What is this binder for, and how does it sit? The target is a KH domain-containing protein annotated as the ATP-dependent RNA helicase PRP5/DDX46/KHDC4.

Target sequence: MGEHYEGELEINDFPLNARWKVTHKETLGPISEWTGAAITTRGQFFPSGKVPGPGDRKLYLFIQGPTEQSVNRAKAELKRVLEDITNPN

The binder is a minibinder of 68 residues.

Starting design: SEEAAEFIRMLYLFAKYIRGAASQDEFDELVALIEKIRRRNQQESNDDALDRLLDRMMDIILKKEAAQ

Computed backbone of the complex, before any changes:
């Protein structure tokens, strides 16, 4: 799929419960099915006060889809999950 | 192997955390190892038993943290 669209969503600085839920297969599976996007976790977690070394990146979600809309919908759903956990009503 | 050493380290830190003896740095390392090992498992091994173990460990951690 060399012509697919890509997006990234940084998650490193979210609280542990949010990071764990948003990277969980039970969260990612339905979002991936609904949007048609593939979502993978990349990078490494760095606690507050530590910075990545050369060639390392803070934890993020990598999003790939057949259309820009697929990627944008997936990113929006992932943001909603993070927001719901971090700022519950 | 490095992978085996990481797994053993994770177990050591988890036991220390459960006993209430883990420092903040040790807690941060524990969390990073759990996340790293889950990611590696999902990309390479797809070992369901390991995945369930990591979920159980994280559930215990999150529950204990919420009780504070």
């Amino acid at each position: 799929m060399g012509e697919h669209y890509e997006g990234e969503l940084e998650i490193n600085d979210f609280p542990l419960n949010a990071r764990w839920k948003v990277t969980h297969k039970e969260t990612l599976g339905p979002i991936s099915e609904w949007t048609g996007a593939a979502i993978t976790t990349r990078g490494q977690f760095f606690p507050s006060g530590k910075v990545p070394g050369p060639g390392d990146r803070k934890l993020y979600l990598f999003i790939q889809g057949p259309t820009e809309q697929s990627v944008n919908r997936a990113k929006a759903e992932l943001k909603r999950v993070l927001e719901d956990i971090t700022n519950p009503n | 192997s490095e992978e085996a050493a990481e797994f053993i380290r994770m177990l050591y830190l988890f036991a220390k955390y459960i006993r209430g003896a883990a420092s903040q740095d040790e807690f941060d390392e524990l969390v990073a190892l759990i996340e790293k090992i889950r990611r590696r498992n999902q990309q390479e091994s797809n070992d369901d038993a390991l995945d369930r173990l990591l979920d159980r460990m994280m559930d215990i951690i999150l529950k204990k943290e919420a009780a504070q």

Every structure and outcome here comes from a model's prediction; no assay has measured any of it.

In the starting pose, the binder lays helix 2 and helix 3 against the target. Its Val31, Met58 and Leu62 meet the target's Leu16, while Ile34, Glu35, Arg38 and Met58 surround the target's Trp20. Charged and polar contacts frame this greasy center: Glu35 pairs with the target's Arg19, Asp51 with its Lys25, and Asp55 hydrogen-bonds to its His24. At the edges, Asp28 touches the target's Pro47 and Arg39 its Thr41. In each round, mutations are tried on the parent, meaning the best design so far.

## Round 1: positions 38 and 43

What happens if Arg38 to Gln is combined with Gln43 to Glu, both on helix 2? In the parent, Arg38 lies on the target's Trp20 and Thr23 and hydrogen-bonds to Thr23 and to the backbone of Trp20. Gln43 hydrogen-bonds to the backbone of Thr41.

Predicted affinity decreases, and the parent stays. Gln38 keeps only its contact with Trp20, and Glu43 just grazes Thr41. The likely reason is the loss of hydrogen bonds at both positions, though the pair can't be separated.

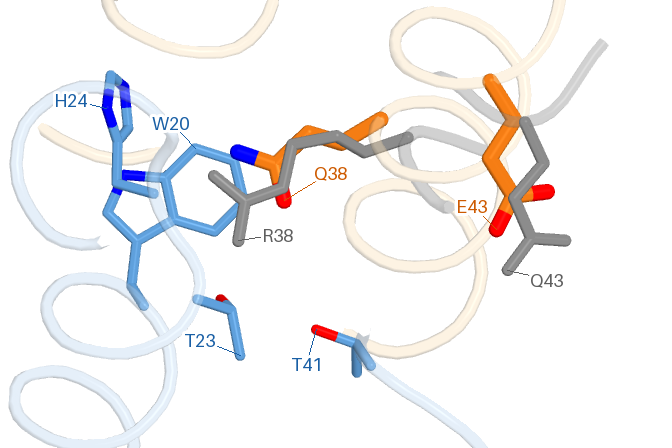
Arg38 to Gln and Gln43 to Glu, with the old side chains in gray, the new ones in orange and the target's Trp20, Thr23, His24 and Thr41 in blue. Only one of the repeated predictions is pictured each time, with dashes for its possible hydrogen bonds; some don't hold up in repeat predictions, and the text doesn't count them.

## Round 2: positions 54 and 61

Can helix 3 take a reshuffle of its aliphatic side chains, Leu54 to Val and Ile61 to Leu? Leu54 lightly touches the target's Trp20, and Ile61 lightly touches its Leu16.

The double mutant scores below the parent, which is kept. Both new residues make the same light contacts as before, so the interface doesn't explain the drop.

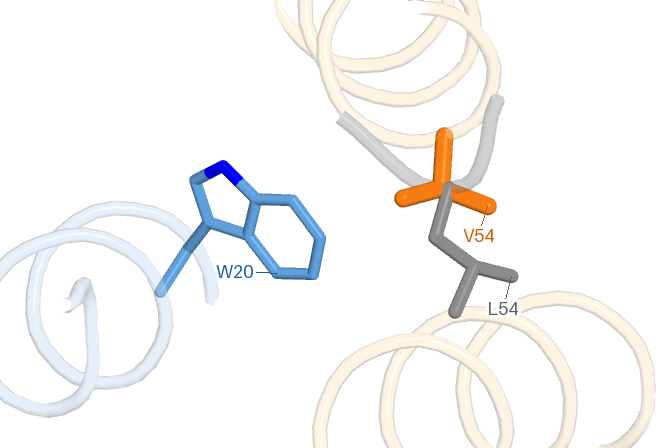
Leu54 to Val beside the target's Trp20.

## Round 3: positions 58 and 62

Does an aromatic ring help in the middle of helix 3? The mutations are Met58 to Phe and Leu62 to Ile. Met58 rests on the target's Leu16 and Trp20; Leu62 covers Leu16 and Asn17.

Predicted affinity decreases sharply, so the parent is unchanged. Phe58 gains Asn17 and Ile62 keeps its contacts, yet the binder's Asp55 loses its packing against His24. Perhaps the stiffer, bulkier ring fits poorly here, but either mutation could be responsible.

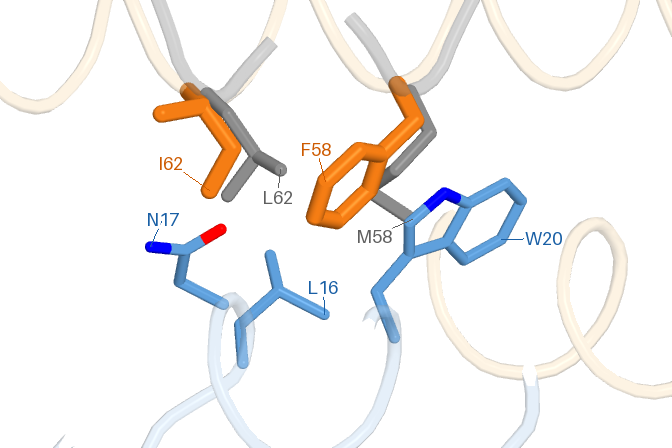
Met58 to Phe and Leu62 to Ile, with the target's Leu16, Asn17 and Trp20.

## Round 4: positions 31 and 62

How much does the greasy patch around the target's Leu16 matter? Val31 to Lys and Leu62 to Ser both make it more polar. Val31 touches Leu16, and Leu62 touches Leu16 and Asn17.

The result scores below the parent, which remains in place. Lys31 still reaches Leu16, but Ser62 has no lasting contact, and the binder's Asp28 and Glu35 lose their packing on Pro47 and Trp20. A small polar serine probably can't replace leucine's greasy surface, although the lysine may share the blame.

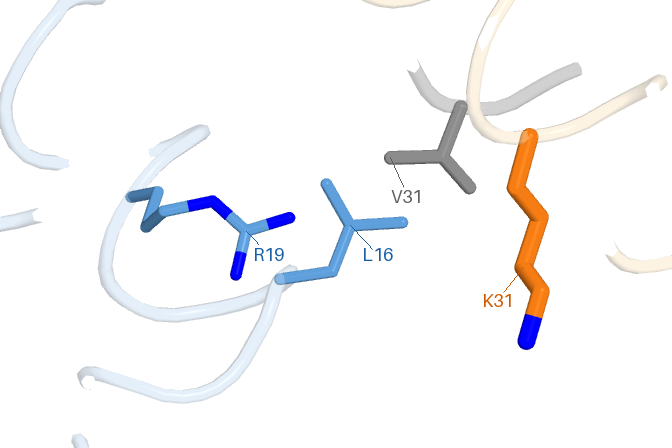
Val31 to Lys, near the target's Leu16 and Arg19.

## Round 5: positions 39 and 46

What if the binder gives up a positive charge and gains a negative one? Arg39 to Ile sits near the end of helix 2, and Asn46 to Asp in the loop after it. Arg39 lies against the target's Thr41; Asn46 has no steady contact.

Predicted affinity increases by a large margin, and this double mutant becomes the new parent. Ile39 still covers Thr41, Asp46 still touches nothing steadily, and Val31 now also meets Phe45. One plausible reason is charge, since the target has several basic residues nearby, but the two mutations aren't tested apart.

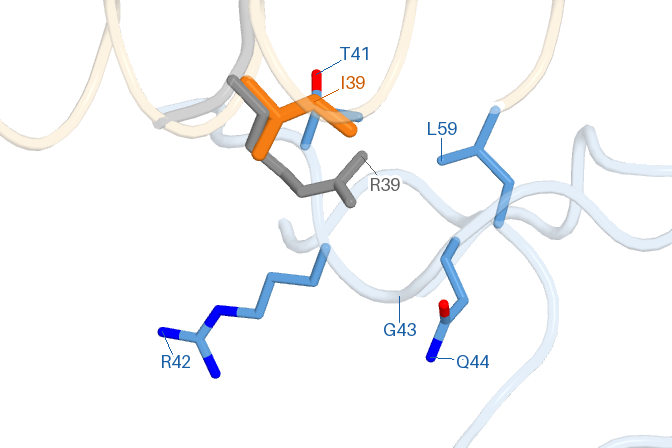
Arg39 to Ile, with the target's Thr41, Arg42, Gly43, Gln44 and Leu59.

## Round 6: positions 38 and 54

Is a positive charge all that position 38 needs? Arg38 to Lys keeps the charge, while Leu54 to Ala trims helix 3. Arg38 holds its hydrogen bonds to Thr23 and the backbone of Trp20; Leu54 lightly touches Trp20.

The pair scores far below the parent, and neither mutation is carried forward. Lys38 still lies on Trp20 but makes neither hydrogen bond, and Ala54 keeps a light touch. Charge alone seems not to replace arginine's hydrogen bonding, with the caveat that Ala54 is present too.

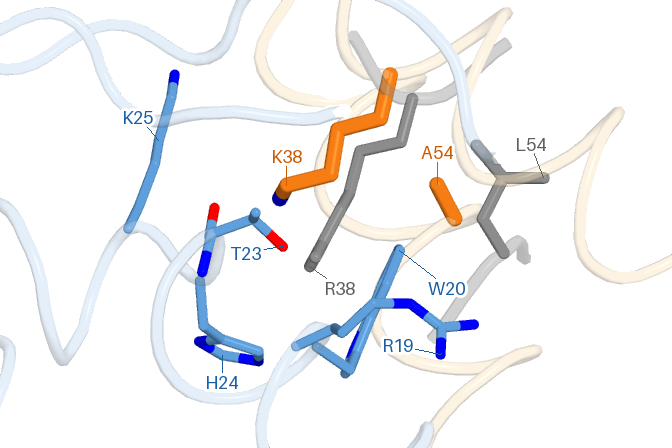
Arg38 to Lys and Leu54 to Ala, with the target's Arg19, Trp20, Thr23, His24 and Lys25.

## Round 7: positions 35 and 39

Can two side chains on helix 2 be cut down, through Glu35 to Asp and Ile39 to Thr? Glu35 forms a salt bridge with the target's Arg19 and lies on Trp20. Ile39 covers Thr41.

Predicted affinity falls steeply, and the parent holds. Asp35 loses both contacts and merely brushes Leu59, while Thr39 stays on Thr41. Aspartate is shorter than glutamate, which probably costs it the reach to Arg19; how much Thr39 adds is unknown.

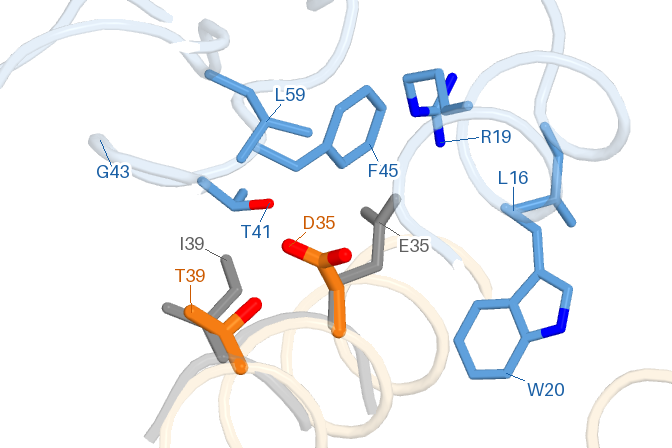
Glu35 to Asp and Ile39 to Thr, with the target's Leu16, Arg19, Trp20, Thr41, Gly43, Phe45 and Leu59.

## Round 8: positions 38 and 62

What does a proline do within helix 2? Arg38 to Pro comes with Leu62 to Phe on helix 3. As before, Arg38 hydrogen-bonds around Trp20 and Thr23, and Leu62 covers Leu16 and Asn17.

This design scores far below the parent, which stands. The model can't settle on a reliable placement against the target, so there are no new contacts to read. Proline tends to break helices, which is a likely cause, but Phe62 isn't cleared.

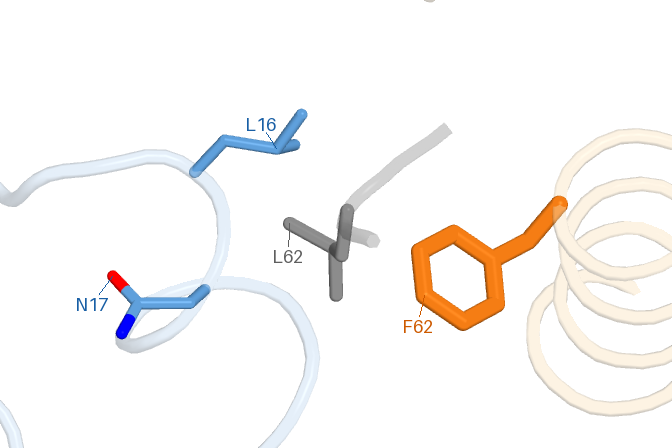
Leu62 to Phe, with the variant laid onto the earlier design's pose near the target's Leu16 and Asn17.

## Round 9: positions 54 and 58

Would two large aromatics grip the target's Trp20 better? Leu54 to Trp and Met58 to Tyr are neighbors on helix 3. Leu54 only lightly touches Trp20, whereas Met58 rests on Leu16 and Trp20.

Predicted affinity drops by a large amount, and the parent is retained. Trp54 now lies firmly on Trp20 and Tyr58 adds Asn17, but Glu35 loses its packing on Trp20 and Asp55 its hydrogen bond there. The added bulk probably crowds out its neighbors.

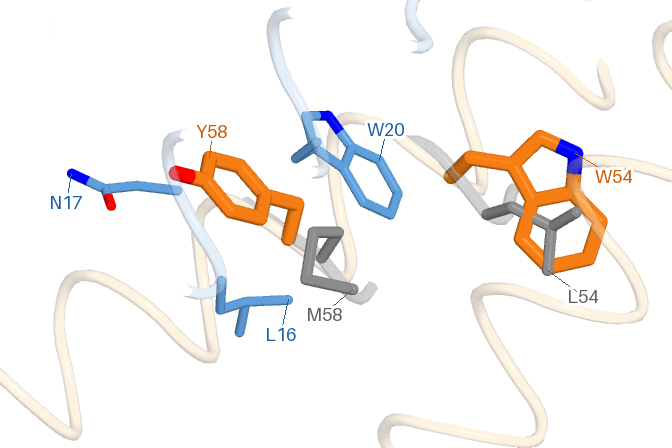
Met58 to Tyr and Leu54 to Trp, with the target's Leu16, Asn17 and Trp20.

## Round 10: positions 46 and 54

Is the loop's acid sensitive to length? Asp46 to Glu adds one carbon, alongside Leu54 to Ala. Asp46 has no steady contact, and Leu54 lightly touches Trp20.

The double mutant scores below the parent, so both changes are dropped. Glu46 also touches nothing steadily, and Ala54 actually sits closer against Trp20, while Asp55 loses its hydrogen bond to that residue. These mixed contacts don't clearly account for the result.

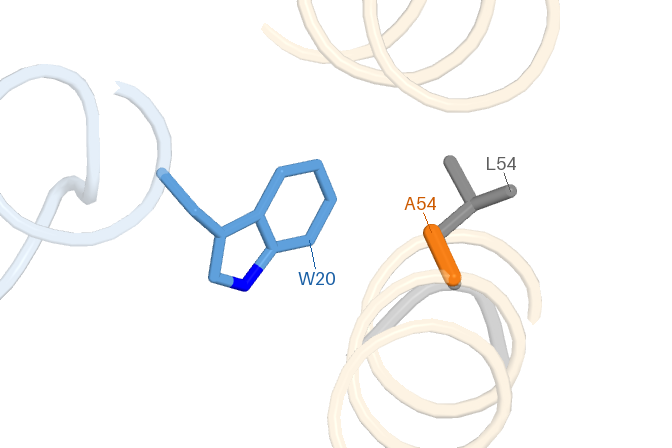
Leu54 to Ala beside the target's Trp20.

## Round 11: position 35

What if the salt bridge at position 35 is traded for an aromatic ring? Glu35 to Phe is made alone. Glu35 pairs with the target's Arg19 and lies on Trp20.

Predicted affinity increases, and Phe35 enters the parent. The ring touches Leu16, Arg19, Trp20 and Leu59, and the binder's Arg38 and Leu54 also gain contacts. A large greasy surface likely suits this mostly nonpolar spot better than a charge does.

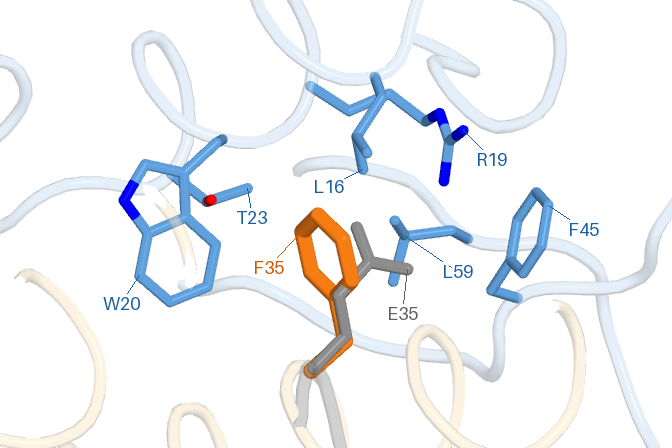
Glu35 to Phe, with the target's Leu16, Arg19, Trp20, Thr23, Phe45 and Leu59.

## Round 12: positions 28 and 42

Does a greasy residue help at the start of helix 2? Asp28 to Leu is paired with Gln42 to Asn, further along. Asp28 touches Pro47, and Gln42 hydrogen-bonds to the backbone of Thr23.

The pair scores below the parent, which carries on. Leu28 still touches Pro47, but Asn42 is left with a glancing contact to Thr23. Asparagine's shorter side chain probably can't keep the hydrogen bond, though Leu28 may contribute.

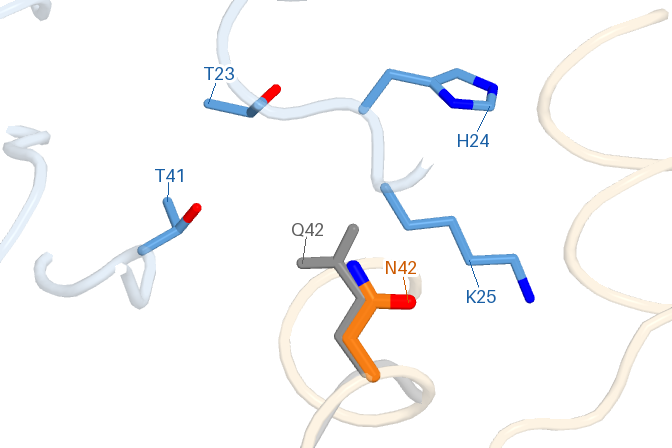
Gln42 to Asn, with the target's Thr23, His24, Lys25 and Thr41.

## Round 13: position 28

And an aromatic at the same place? Asp28 to Tyr is tested by itself, replacing an aspartate that touches Pro47.

Predicted affinity is about level with the parent, which therefore stays. Tyr28 also touches Pro47, and Ala32 moves onto Phe45, but Arg38 loses a hydrogen bond to the backbone of Thr23. The gain and the loss may roughly cancel.

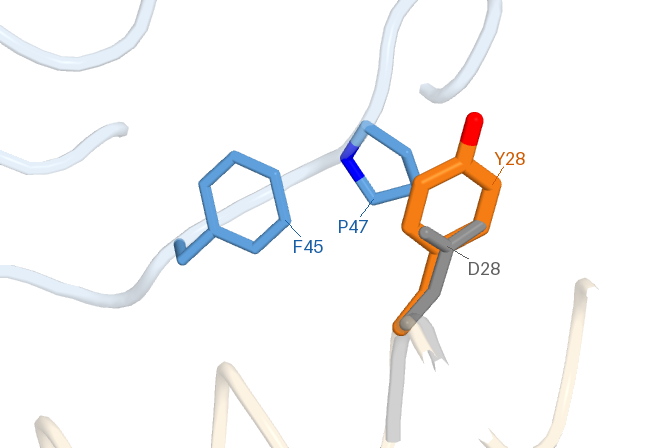
Asp28 to Tyr, with the target's Phe45 and Pro47.

## Round 14: positions 32 and 34

Can bulk be moved along helix 2, with Ala32 to Val and Ile34 to Ala? Ala32 lightly touches the target's Phe45; Ile34 lies on Trp20.

The new design scores above the parent and takes its place. Val32 covers Phe45 and Pro47, and Ala34 stays on Trp20. Val32's larger greasy surface is a likely source of the gain, but the two mutations are only seen together.

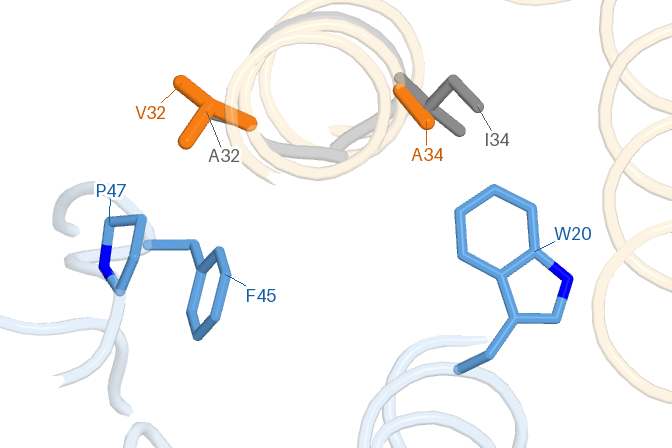
Ala32 to Val and Ile34 to Ala, with the target's Trp20, Phe45 and Pro47.

## Round 15: positions 31 and 38

Can aromatics replace both Val31 and Arg38? The mutations are Val31 to Phe and Arg38 to Tyr. Val31 touches Leu16 and Phe45; Arg38 lies over Trp20, Thr23 and His24, with hydrogen bonds to Thr23 and the backbone of Trp20.

Predicted affinity decreases greatly, leaving the parent as it was. Phe31 and Tyr38 touch the same residues, and Tyr38 hydrogen-bonds to the backbone of Thr23, but Ala34 loses Trp20 and Phe35 loses Leu16. The larger side chains may disturb their neighbors' packing.

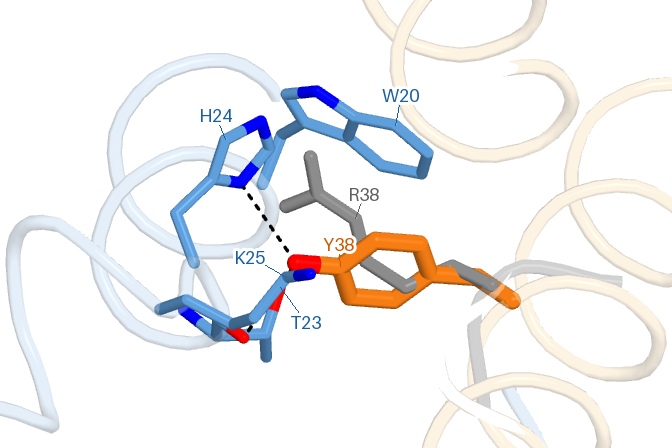
Arg38 to Tyr, with the target's Trp20, Thr23, His24 and Lys25.

## Round 16: positions 28 and 51

Does an extra salt bridge pay? Asp28 to Glu lengthens one acid, and Asp51 to Gln removes the charge from another. Asp28 touches Pro47, while Asp51 lightly touches His24 and Lys25.

The outcome is practically even with the parent, which is kept. Glu28 stays on Pro47 and pairs with the target's Lys50, and Gln51 settles against Lys25. The new salt bridge may be offset by the charge lost at position 51.

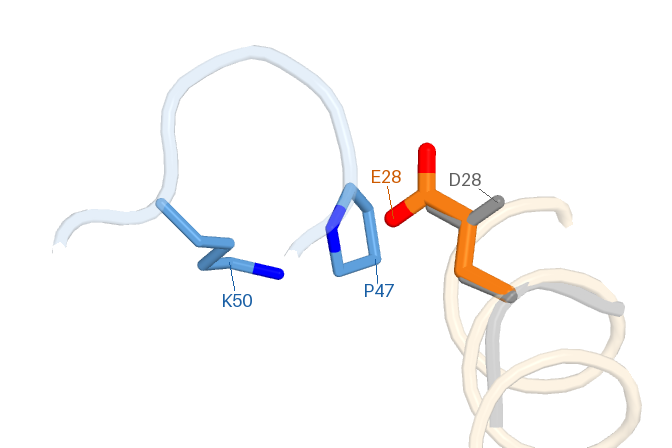
Asp28 to Glu, with the target's Pro47 and Lys50.

## The final design

Which design ends up best? It is the parent from round 14, carrying Ala32 to Val, Ile34 to Ala, Glu35 to Phe, Arg39 to Ile and Asn46 to Asp. It scores far above the starting design, and its interface is predicted with confidence. In this pose, Asp46 and Asp48 both form salt bridges with the target's Lys25.

Final design: SEEAAEFIRMLYLFAKYIRGAASQDEFDELVVLAFKIRIRNQQESDDDALDRLLDRMMDIILKKEAAQ

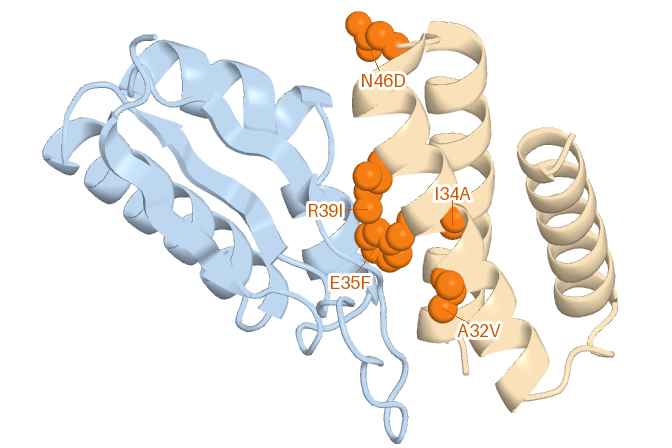
The whole final complex, with the target in pale blue, the binder in pale orange and the side chains that differ from the start as orange spheres.

## What this target wants

What do the predictions favor in a binder? First, a greasy core over the target's Leu16 and Trp20. Phe35 is the clearest lesson, because it improves the prediction on its own. Val31, Met58 and Leu62 complete the core, and every replacement tried at these three sits in a losing pair, including aromatics at each one. Extra bulk isn't automatically better.

Second, arginine at position 38. Gln, Lys, Pro and Tyr all appear in weaker designs, always with a partner mutation, and arginine's hydrogen bonds near Trp20 and Thr23 are the likely advantage. Gln42 also seems worth keeping for its hydrogen bond to the backbone of Thr23.

Third, modest aliphatic side chains at the edge: Val32 against Phe45 and Pro47, and Ile39 against Thr41. Their gains come in pairs, with Ala34 and Asp46, so the credit is shared. Acids near Lys25 fit its positive charge, though Asp51 can become Gln with little change when Asp28 also becomes Glu.

Position 28 looks tolerant: Tyr alone, or Glu in a pair, changes little. Leu54 is best left alone, since Val, Ala and Trp all occur in losing pairs. What the predictions disfavor is losing Arg38's hydrogen bonds, shrinking or adding polarity to the greasy core, and crowding it with extra rings.